# Fitting an antibody to a DUF4258 domain-containing protein

A surface that mixes charged and greasy groups poses a chemical problem: a binder must cover the hydrocarbon without stranding a charge or a backbone hydrogen bond. The site on this DUF4258 domain-containing protein was such a surface, spanning loops, helices and strands. All structures and outcomes here were model predictions, untested by experiment.

Target sequence: MVAMKFKCTQYFQAVRTRPDRAMIEDDWILRTLQSPDHEVIQADGRIRRWKRIEEREGRYLRVILLPDGETVHNAFFDRRFKL

Starting antibody Fv: VH: QVQLQQSDAELVKPGASVKISCKASGYTLQVRVIHWVKQKPEQGLEWIGYIAQRIGKTKYNEKFKGKATLTADKSSSTAYMQLNSLTSEDSAVYFCKMKFVAYWGQGTTLTVSS VL: DIVMTQSQKFMSTSLGNRVSVTCKASQNINERLAWFQQKPGQSPKTLIYSADLRHSGVPDRFTGSGSGTDFTLTINNVQSEDLAEYFCQQNYSSPYTFGGGTKLEIK

Structure prediction before any mutation:
Amino acid sequence: MVAMKFKCTQYFQAVRTRPDRAMIEDDWILRTLQSPDHEVIQADGRIRRWKRIEEREGRYLRVILLPDGETVHNAFFDRRFKL
Amino acid sequence: QVQLQQSDAELVKPGASVKISCKASGYTLQVRVIHWVKQKPEQGLEWIGYIAQRIGKTKYNEKFKGKATLTADKSSSTAYMQLNSLTSEDSAVYFCKMKFVAYWGQGTTLTVSS
Amino acid sequence: DIVMTQSQKFMSTSLGNRVSVTCKASQNINERLAWFQQKPGQSPKTLIYSADLRHSGVPDRFTGSGSGTDFTLTINNVQSEDLAEYFCQQNYSSPYTFGGGTKLEIK
Repeated sequence: MVAMKFKCTQYFQAVRTRPDRAMIEDDWILRTLQSPDHEVIQADGRIRRWKRIEEREGRYLRVILLPDGETVHNAFFDRRFKL
Repeated sequence: QVQLQQSDAELVKPGASVKISCKASGYTLQVRVIHWVKQKPEQGLEWIGYIAQRIGKTKYNEKFKGKATLTADKSSSTAYMQLNSLTSEDSAVYFCKMKFVAYWGQGTTLTVSS
Repeated sequence: DIVMTQSQKFMSTSLGNRVSVTCKASQNINERLAWFQQKPGQSPKTLIYSADLRHSGVPDRFTGSGSGTDFTLTINNVQSEDLAEYFCQQNYSSPYTFGGGTKLEIK
């Protein structure tokens, strides 16, 4: 599954075909990039953004960006995240 | 909403340098990536580069390397673009923008006149 | 560099009509294309990103479509405030190049 709407790493491309990741819509990733509910910068410079996804029962999607603030490295539903 | 406020218009002599500022307000996230764009009436729009404000990482259109230098003040939500060795070809309106923010900065008109 | 071509430099229409602005990339850019509106005397405003996603507050009469190399901005039920120039920009590969623009006039 190729990410048509945003720049991403080879790792992201590889893992998004997994059953637990294949159901994550590109639009949800883009919403998380545009208007995250929370943002944290990791020690290595990568950026974590979370967004509540109403279509998935209000679960929080975590999206990981490279330090360039543009390239998506990972996306998954983060069951442990709490605001 | 998020607003990008740019510094005032500049009238300068050839060979001089200018520093244009872009300050974001109403934006609550830590990471700001500021893009800079040049507009000339008959030549359209050109992407200059970006700066990831918090970490200072930059990327430039090769055409503008040596002409433009992008910097940012981490504490003040302000990004800067310095233009060096100005010529009449640098006369244009310069905009700052963020990828996911609808309204661009209001623009800064630069006039280079001998 | 990826060349973005807007073959229609000028377009004229009447209120209530549908118009389509086209943008062609010199190579595949997936769906990594944005559309901007610039009204006379104003700075640009983002309408569409990622080919077909409207920015918040943009009327749904603006729609984007296309993938690969051929992209379209469609304005349904054209209103007088749509008098503007429309630009595309790719963000697939640096430098992030713009189309030459399409000026829309309302009769």

Numbering runs sequentially along each chain. Antibody residues are marked VH or VL, and all others belong to the target. Each candidate was built on, and compared with, the best design so far, called the reference.

## VL against the helix and the N-terminal loop

The first mutation, VL L53N, replaced a CDR-L2 leucine that packed against Leu30 in a target helix. It ranked lower. The asparagine only grazed Asp27 and Leu30, suggesting that a short polar group covered this patch poorly.

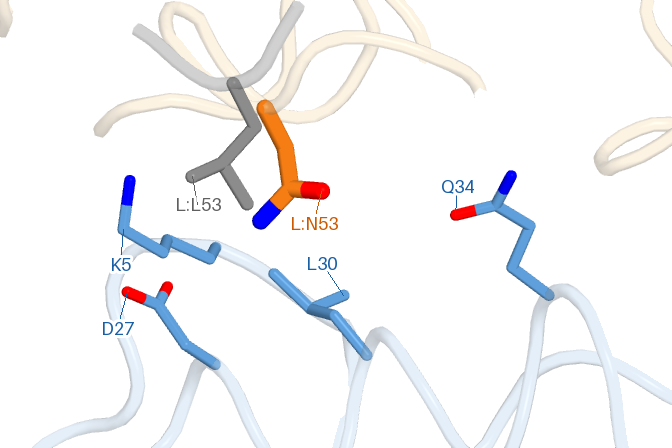
VL L53N near target Asp27 and Leu30, with the old side chain gray, the new one orange and target residues blue. These views use one predicted model apiece and draw its polar contacts as dashes; the text follows the consensus of the predictions, so the two can differ.

VL E31I removed a CDR-L1 glutamate that lay against Met4 and Lys5, sharing a backbone hydrogen bond with Met4 and a salt bridge with Lys5. The candidate underperformed badly in silico and could not be placed reliably. Losing the charge pair was a plausible cause.

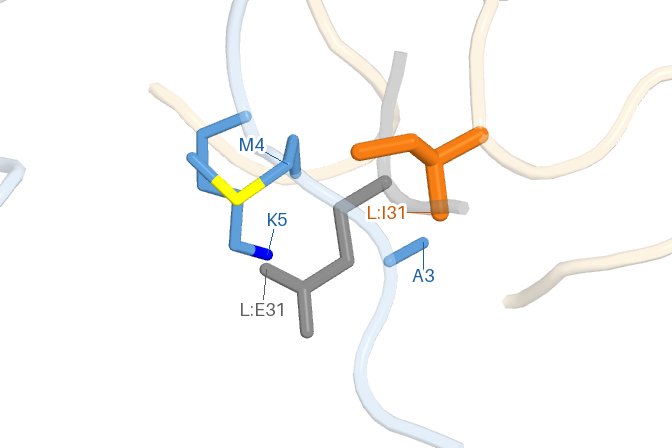
VL E31I beside target Met4 and Lys5.

VL N30I and VL S50D came together. The asparagine had touched Met4, while the serine had nestled against Lys5 and hydrogen-bonded with it, including to its backbone. Predicted binding weakened sharply. With no dependable model of the complex, neither mutation could be singled out.

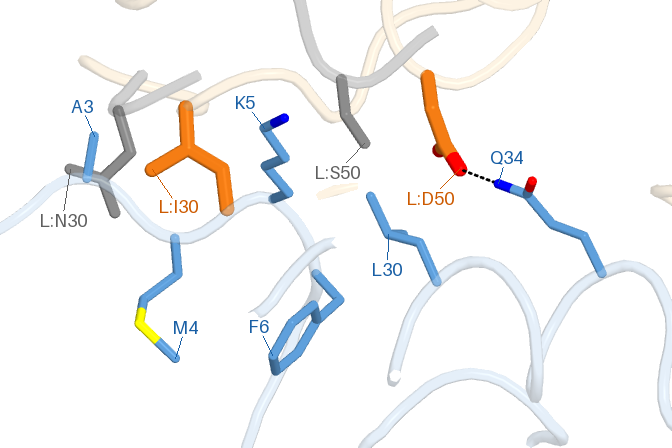
VL N30I and S50D with target Met4, Lys5 and Leu30.

VL D52Y exchanged the other salt-bridge partner of Lys5 for an aromatic ring. This candidate ranked far lower, and its placement was uncertain. The lysine may have needed carboxylates from both VL loops.

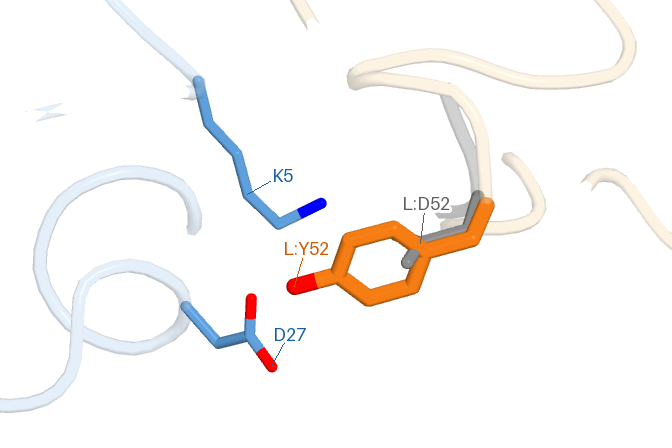
VL D52Y overlaid on the reference pose, near target Lys5 and Asp27.

VL N30I was then tried alone, at the contact with Met4. It was predicted to bind much more weakly, with no trustworthy pose to show why. This mutation was therefore enough for a large drop, leaving the effect of VL S50D unknown.

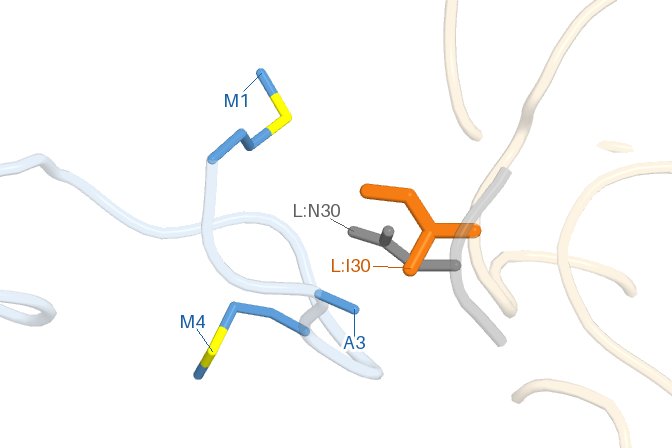
VL N30I near target Ala3 and Met4.

## CDR-H1 near the strands

VH L29G deleted a side chain that rested on Pro36 and Glu39. The candidate fell far below the reference and found no convincing position. Glycine may have cost packing or loosened the loop.

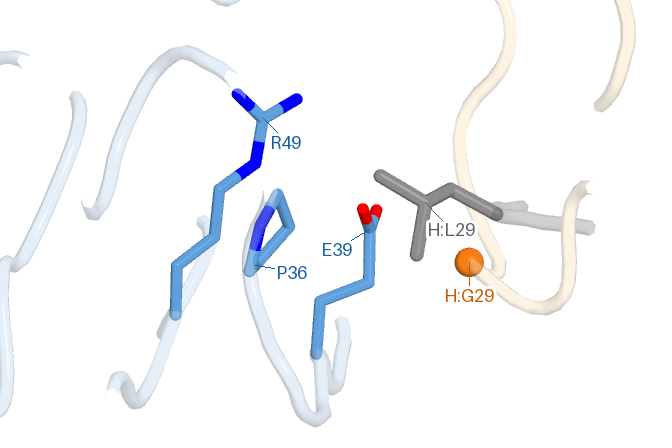
VH L29G near target Pro36 and Glu39.

## Around Lys5 and Leu30

VL E31L and VL S50A jointly removed the glutamate that paired with Lys5 and the serine hydroxyl beside that lysine's backbone. The pair was predicted to weaken binding greatly, and the modelled complex was unreliable. The earlier isoleucine result cast suspicion on the lost charge, without proving it responsible.

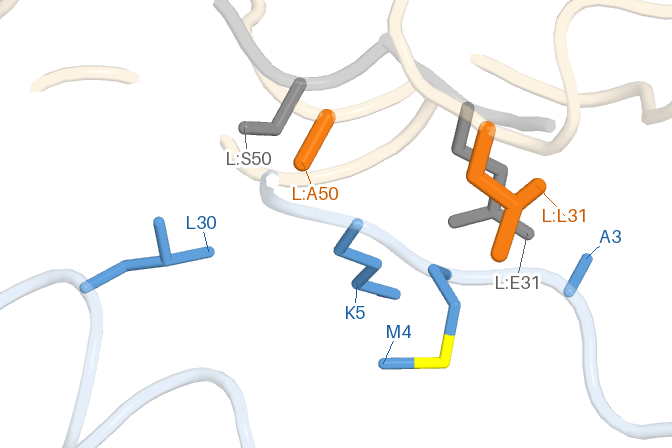
VL E31L and S50A around target Met4 and Lys5.

VL S50Y put a bulky ring in place of that same small serine against Lys5. It underperformed heavily in silico. No pose was credible, but crowding against the target loop seemed likely.

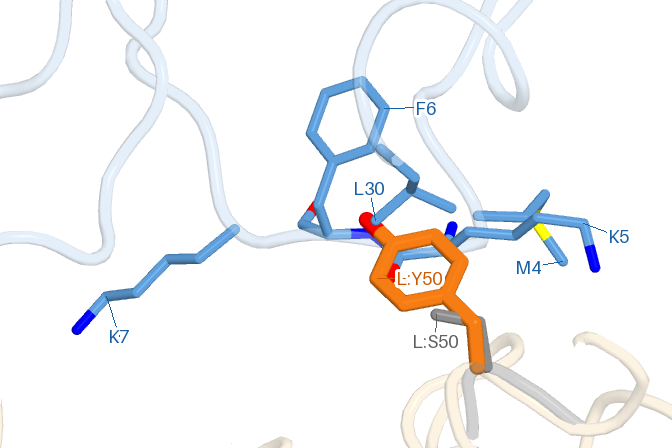
VL S50Y overlaid on the reference pose, with target Lys5, Phe6 and Leu30.

VL L53F enlarged the side chain resting on Leu30. It outperformed the starting design in silico and became the reference. The ring reached across Asp27, Leu30, Arg31 and Gln34, and this broader cover of the helix may have helped. The interface also shifted: VH Val33 met Asp68 and VL His55 met Gln34, while VH Leu29 left Pro36 and Glu39.

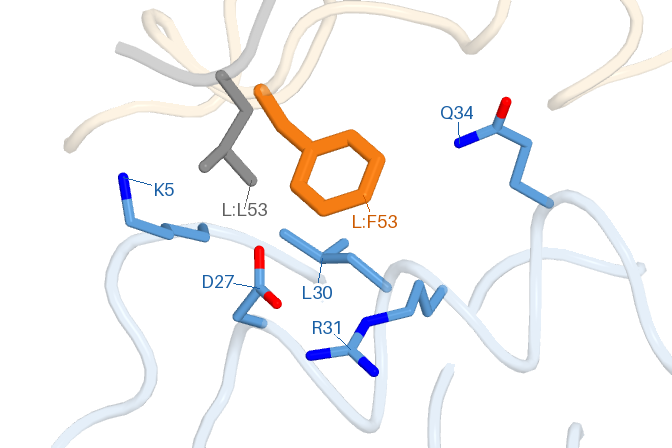
VL L53F against target Asp27, Leu30, Arg31 and Gln34.

## CDR-L1 along the N-terminal loop

VL N30E placed an acid where asparagine touched Met4. The ranking was essentially unchanged, so the reference stayed. Glutamate contacted Ala3 as well as Met4. Set beside the isoleucine result, this suggested a preference for polar or non-β-branched residues, although the references differed.

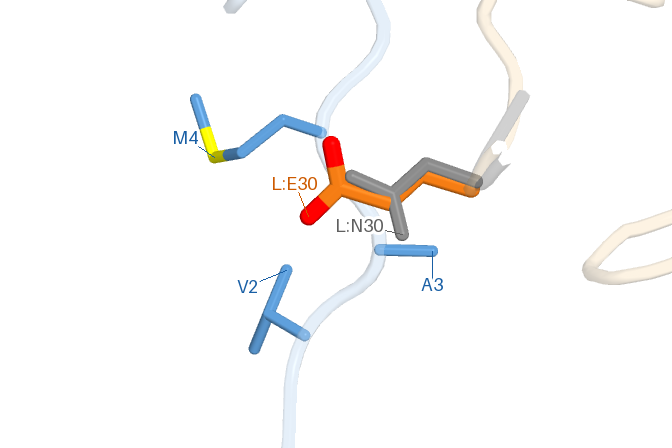
VL N30E beside target Ala3 and Met4.

The next candidate combined VL R32F with VL R54T. The first arginine had lain along Lys5, Phe6 and Lys7, whereas the second only brushed Gln34. The combination ranked much lower. Phenylalanine kept those loop contacts and added Met4, while threonine made no lasting contact. VH lost packing against Asp68 and Glu70, though it regained Pro36 and Glu39. Removing positive charge near the acidic loop may have hurt, but neither mutation was tested alone.

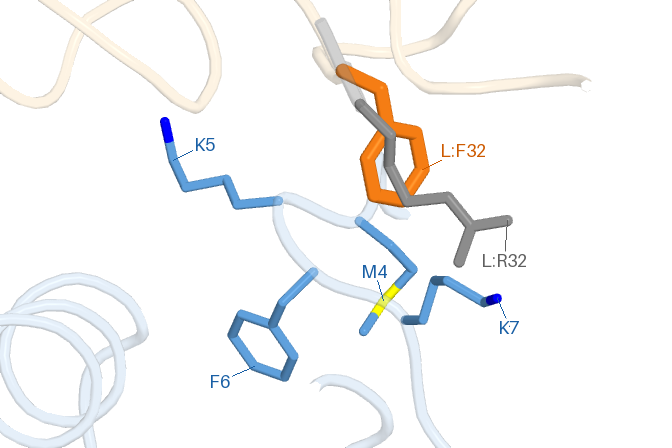
VL R32F along target Met4, Lys5, Phe6 and Lys7.

## VH at the acidic loop and the isoleucine patch

VH V33Q and VH R54L were introduced together. The valine had touched Asp68, and the arginine had leaned on Ile41 while hydrogen-bonding to the Gln42 backbone. The pair was predicted to strengthen binding, and both were carried into the new reference.

The glutamine hydrogen-bonded to Glu70 and the Asp68 backbone, while the leucine settled among Ile41, Gly45, Ile47 and Pro67. VL Tyr96 lost its hydrogen bonds to Lys7 and Glu70. Each new residue appeared to suit its surroundings, polar with polar and hydrocarbon with hydrocarbon, but the credit could not be divided.

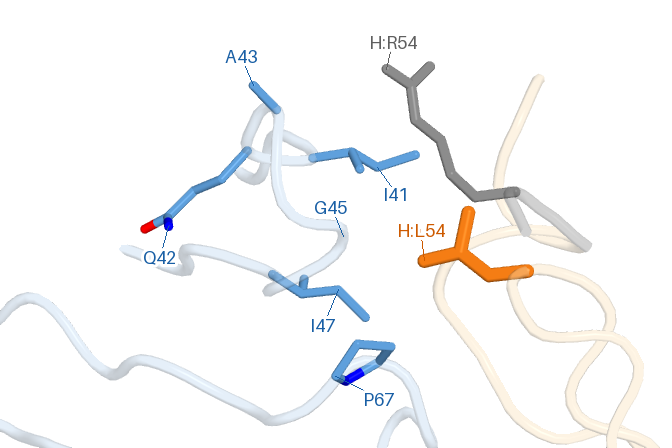
VH R54L among target Ile41, Gly45, Ile47 and Pro67.

## CDR-L2 beside the helix

VL F53L restored leucine where the ring now touched Asp27, Leu30 and Arg31. It performed about equally in silico, and phenylalanine was retained. Leucine kept Asp27 and Leu30 but lost Arg31, and the salt bridge from VH Lys99 to Glu70 disappeared. The ring's earlier advantage thus seemed to depend on context, with either hydrophobic residue now serving.

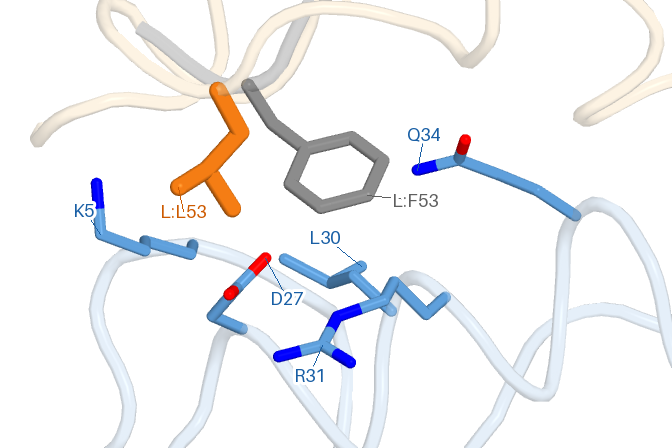
VL F53L facing target Asp27, Leu30 and Arg31.

VL S50A alone removed the hydroxyl from a serine that hydrogen-bonded with Lys5 and touched Leu30. Predicted binding hardly changed, and serine stayed. Alanine preserved the packing and the hydrogen bond from its own backbone to Lys5. Small size apparently mattered more than the hydroxyl, which further implicated VL E31L in the earlier pair.

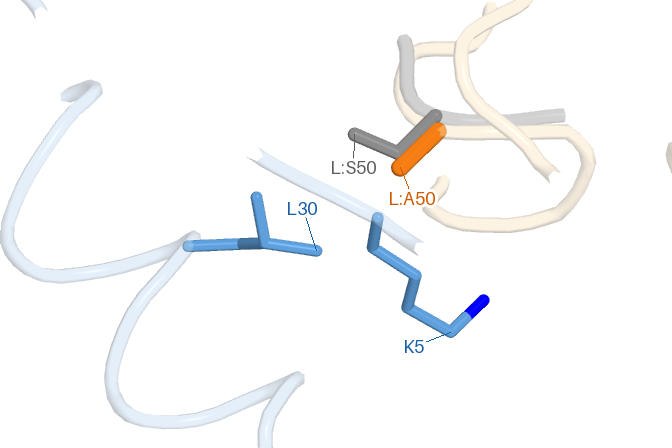
VL S50A beside target Lys5 and Leu30.

## CDR-H1 beside Arg49

VH V31G removed a side chain that packed on Ile41 and Ile47, at a position whose backbone hydrogen-bonded to Arg49. The candidate was predicted to bind more tightly and became the reference. Glycine kept the hydrogen bond and gave up the packing, so the contacts did not explain the gain. Relief of crowding or backbone strain was possible.

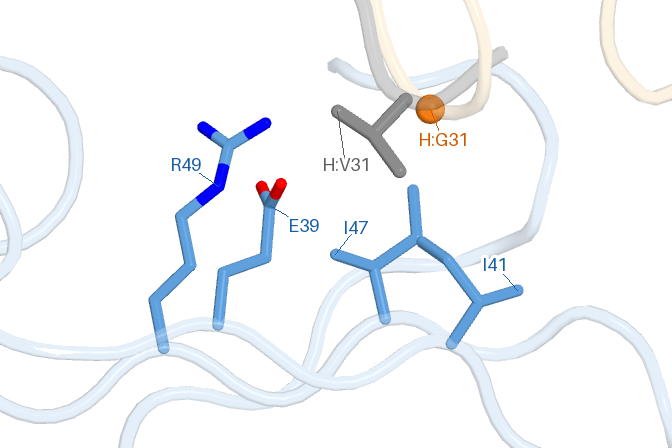
VH V31G near target Ile41, Ile47 and Arg49.

## What the target wants from a binder

The best design carried VH V31G, V33Q and R54L with VL L53F. It ranked far higher than the start, and its interface was predicted with confidence.

Final sequence: VH: QVQLQQSDAELVKPGASVKISCKASGYTLQGRQIHWVKQKPEQGLEWIGYIAQLIGKTKYNEKFKGKATLTADKSSSTAYMQLNSLTSEDSAVYFCKMKFVAYWGQGTTLTVSS VL: DIVMTQSQKFMSTSLGNRVSVTCKASQNINERLAWFQQKPGQSPKTLIYSADFRHSGVPDRFTGSGSGTDFTLTINNVQSEDLAEYFCQQNYSSPYTFGGGTKLEIK

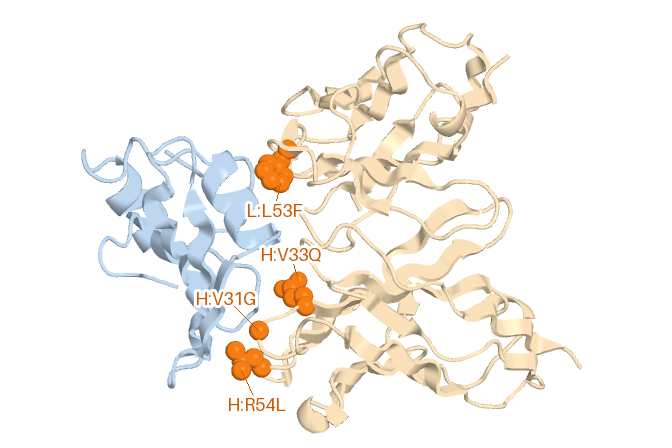
The final complex, with the target pale blue, the antibody pale orange and mutated side chains as orange spheres.

The predictions favored keeping VL Glu31 and Asp52 as acidic partners for Lys5, with a small residue at VL 50 and a polar one at VL 30. The helix around Leu30 suited phenylalanine or leucine at VL 53.

On VH, they favored Leu54 on the Ile41, Ile47 and Pro67 patch together with Gln33 at Asp68 and Glu70, plus Gly31 beside Arg49. In the final model, VH Lys99 and VL Arg32 formed salt bridges with Glu70, and VH Arg32 formed one with Glu39.

The changes to avoid, by these predictions, were uncharged replacements for the acids around Lys5, bulk at VL 50, isoleucine at VL 30, asparagine at VL 53, glycine at VH 29, and VL R32F combined with R54T.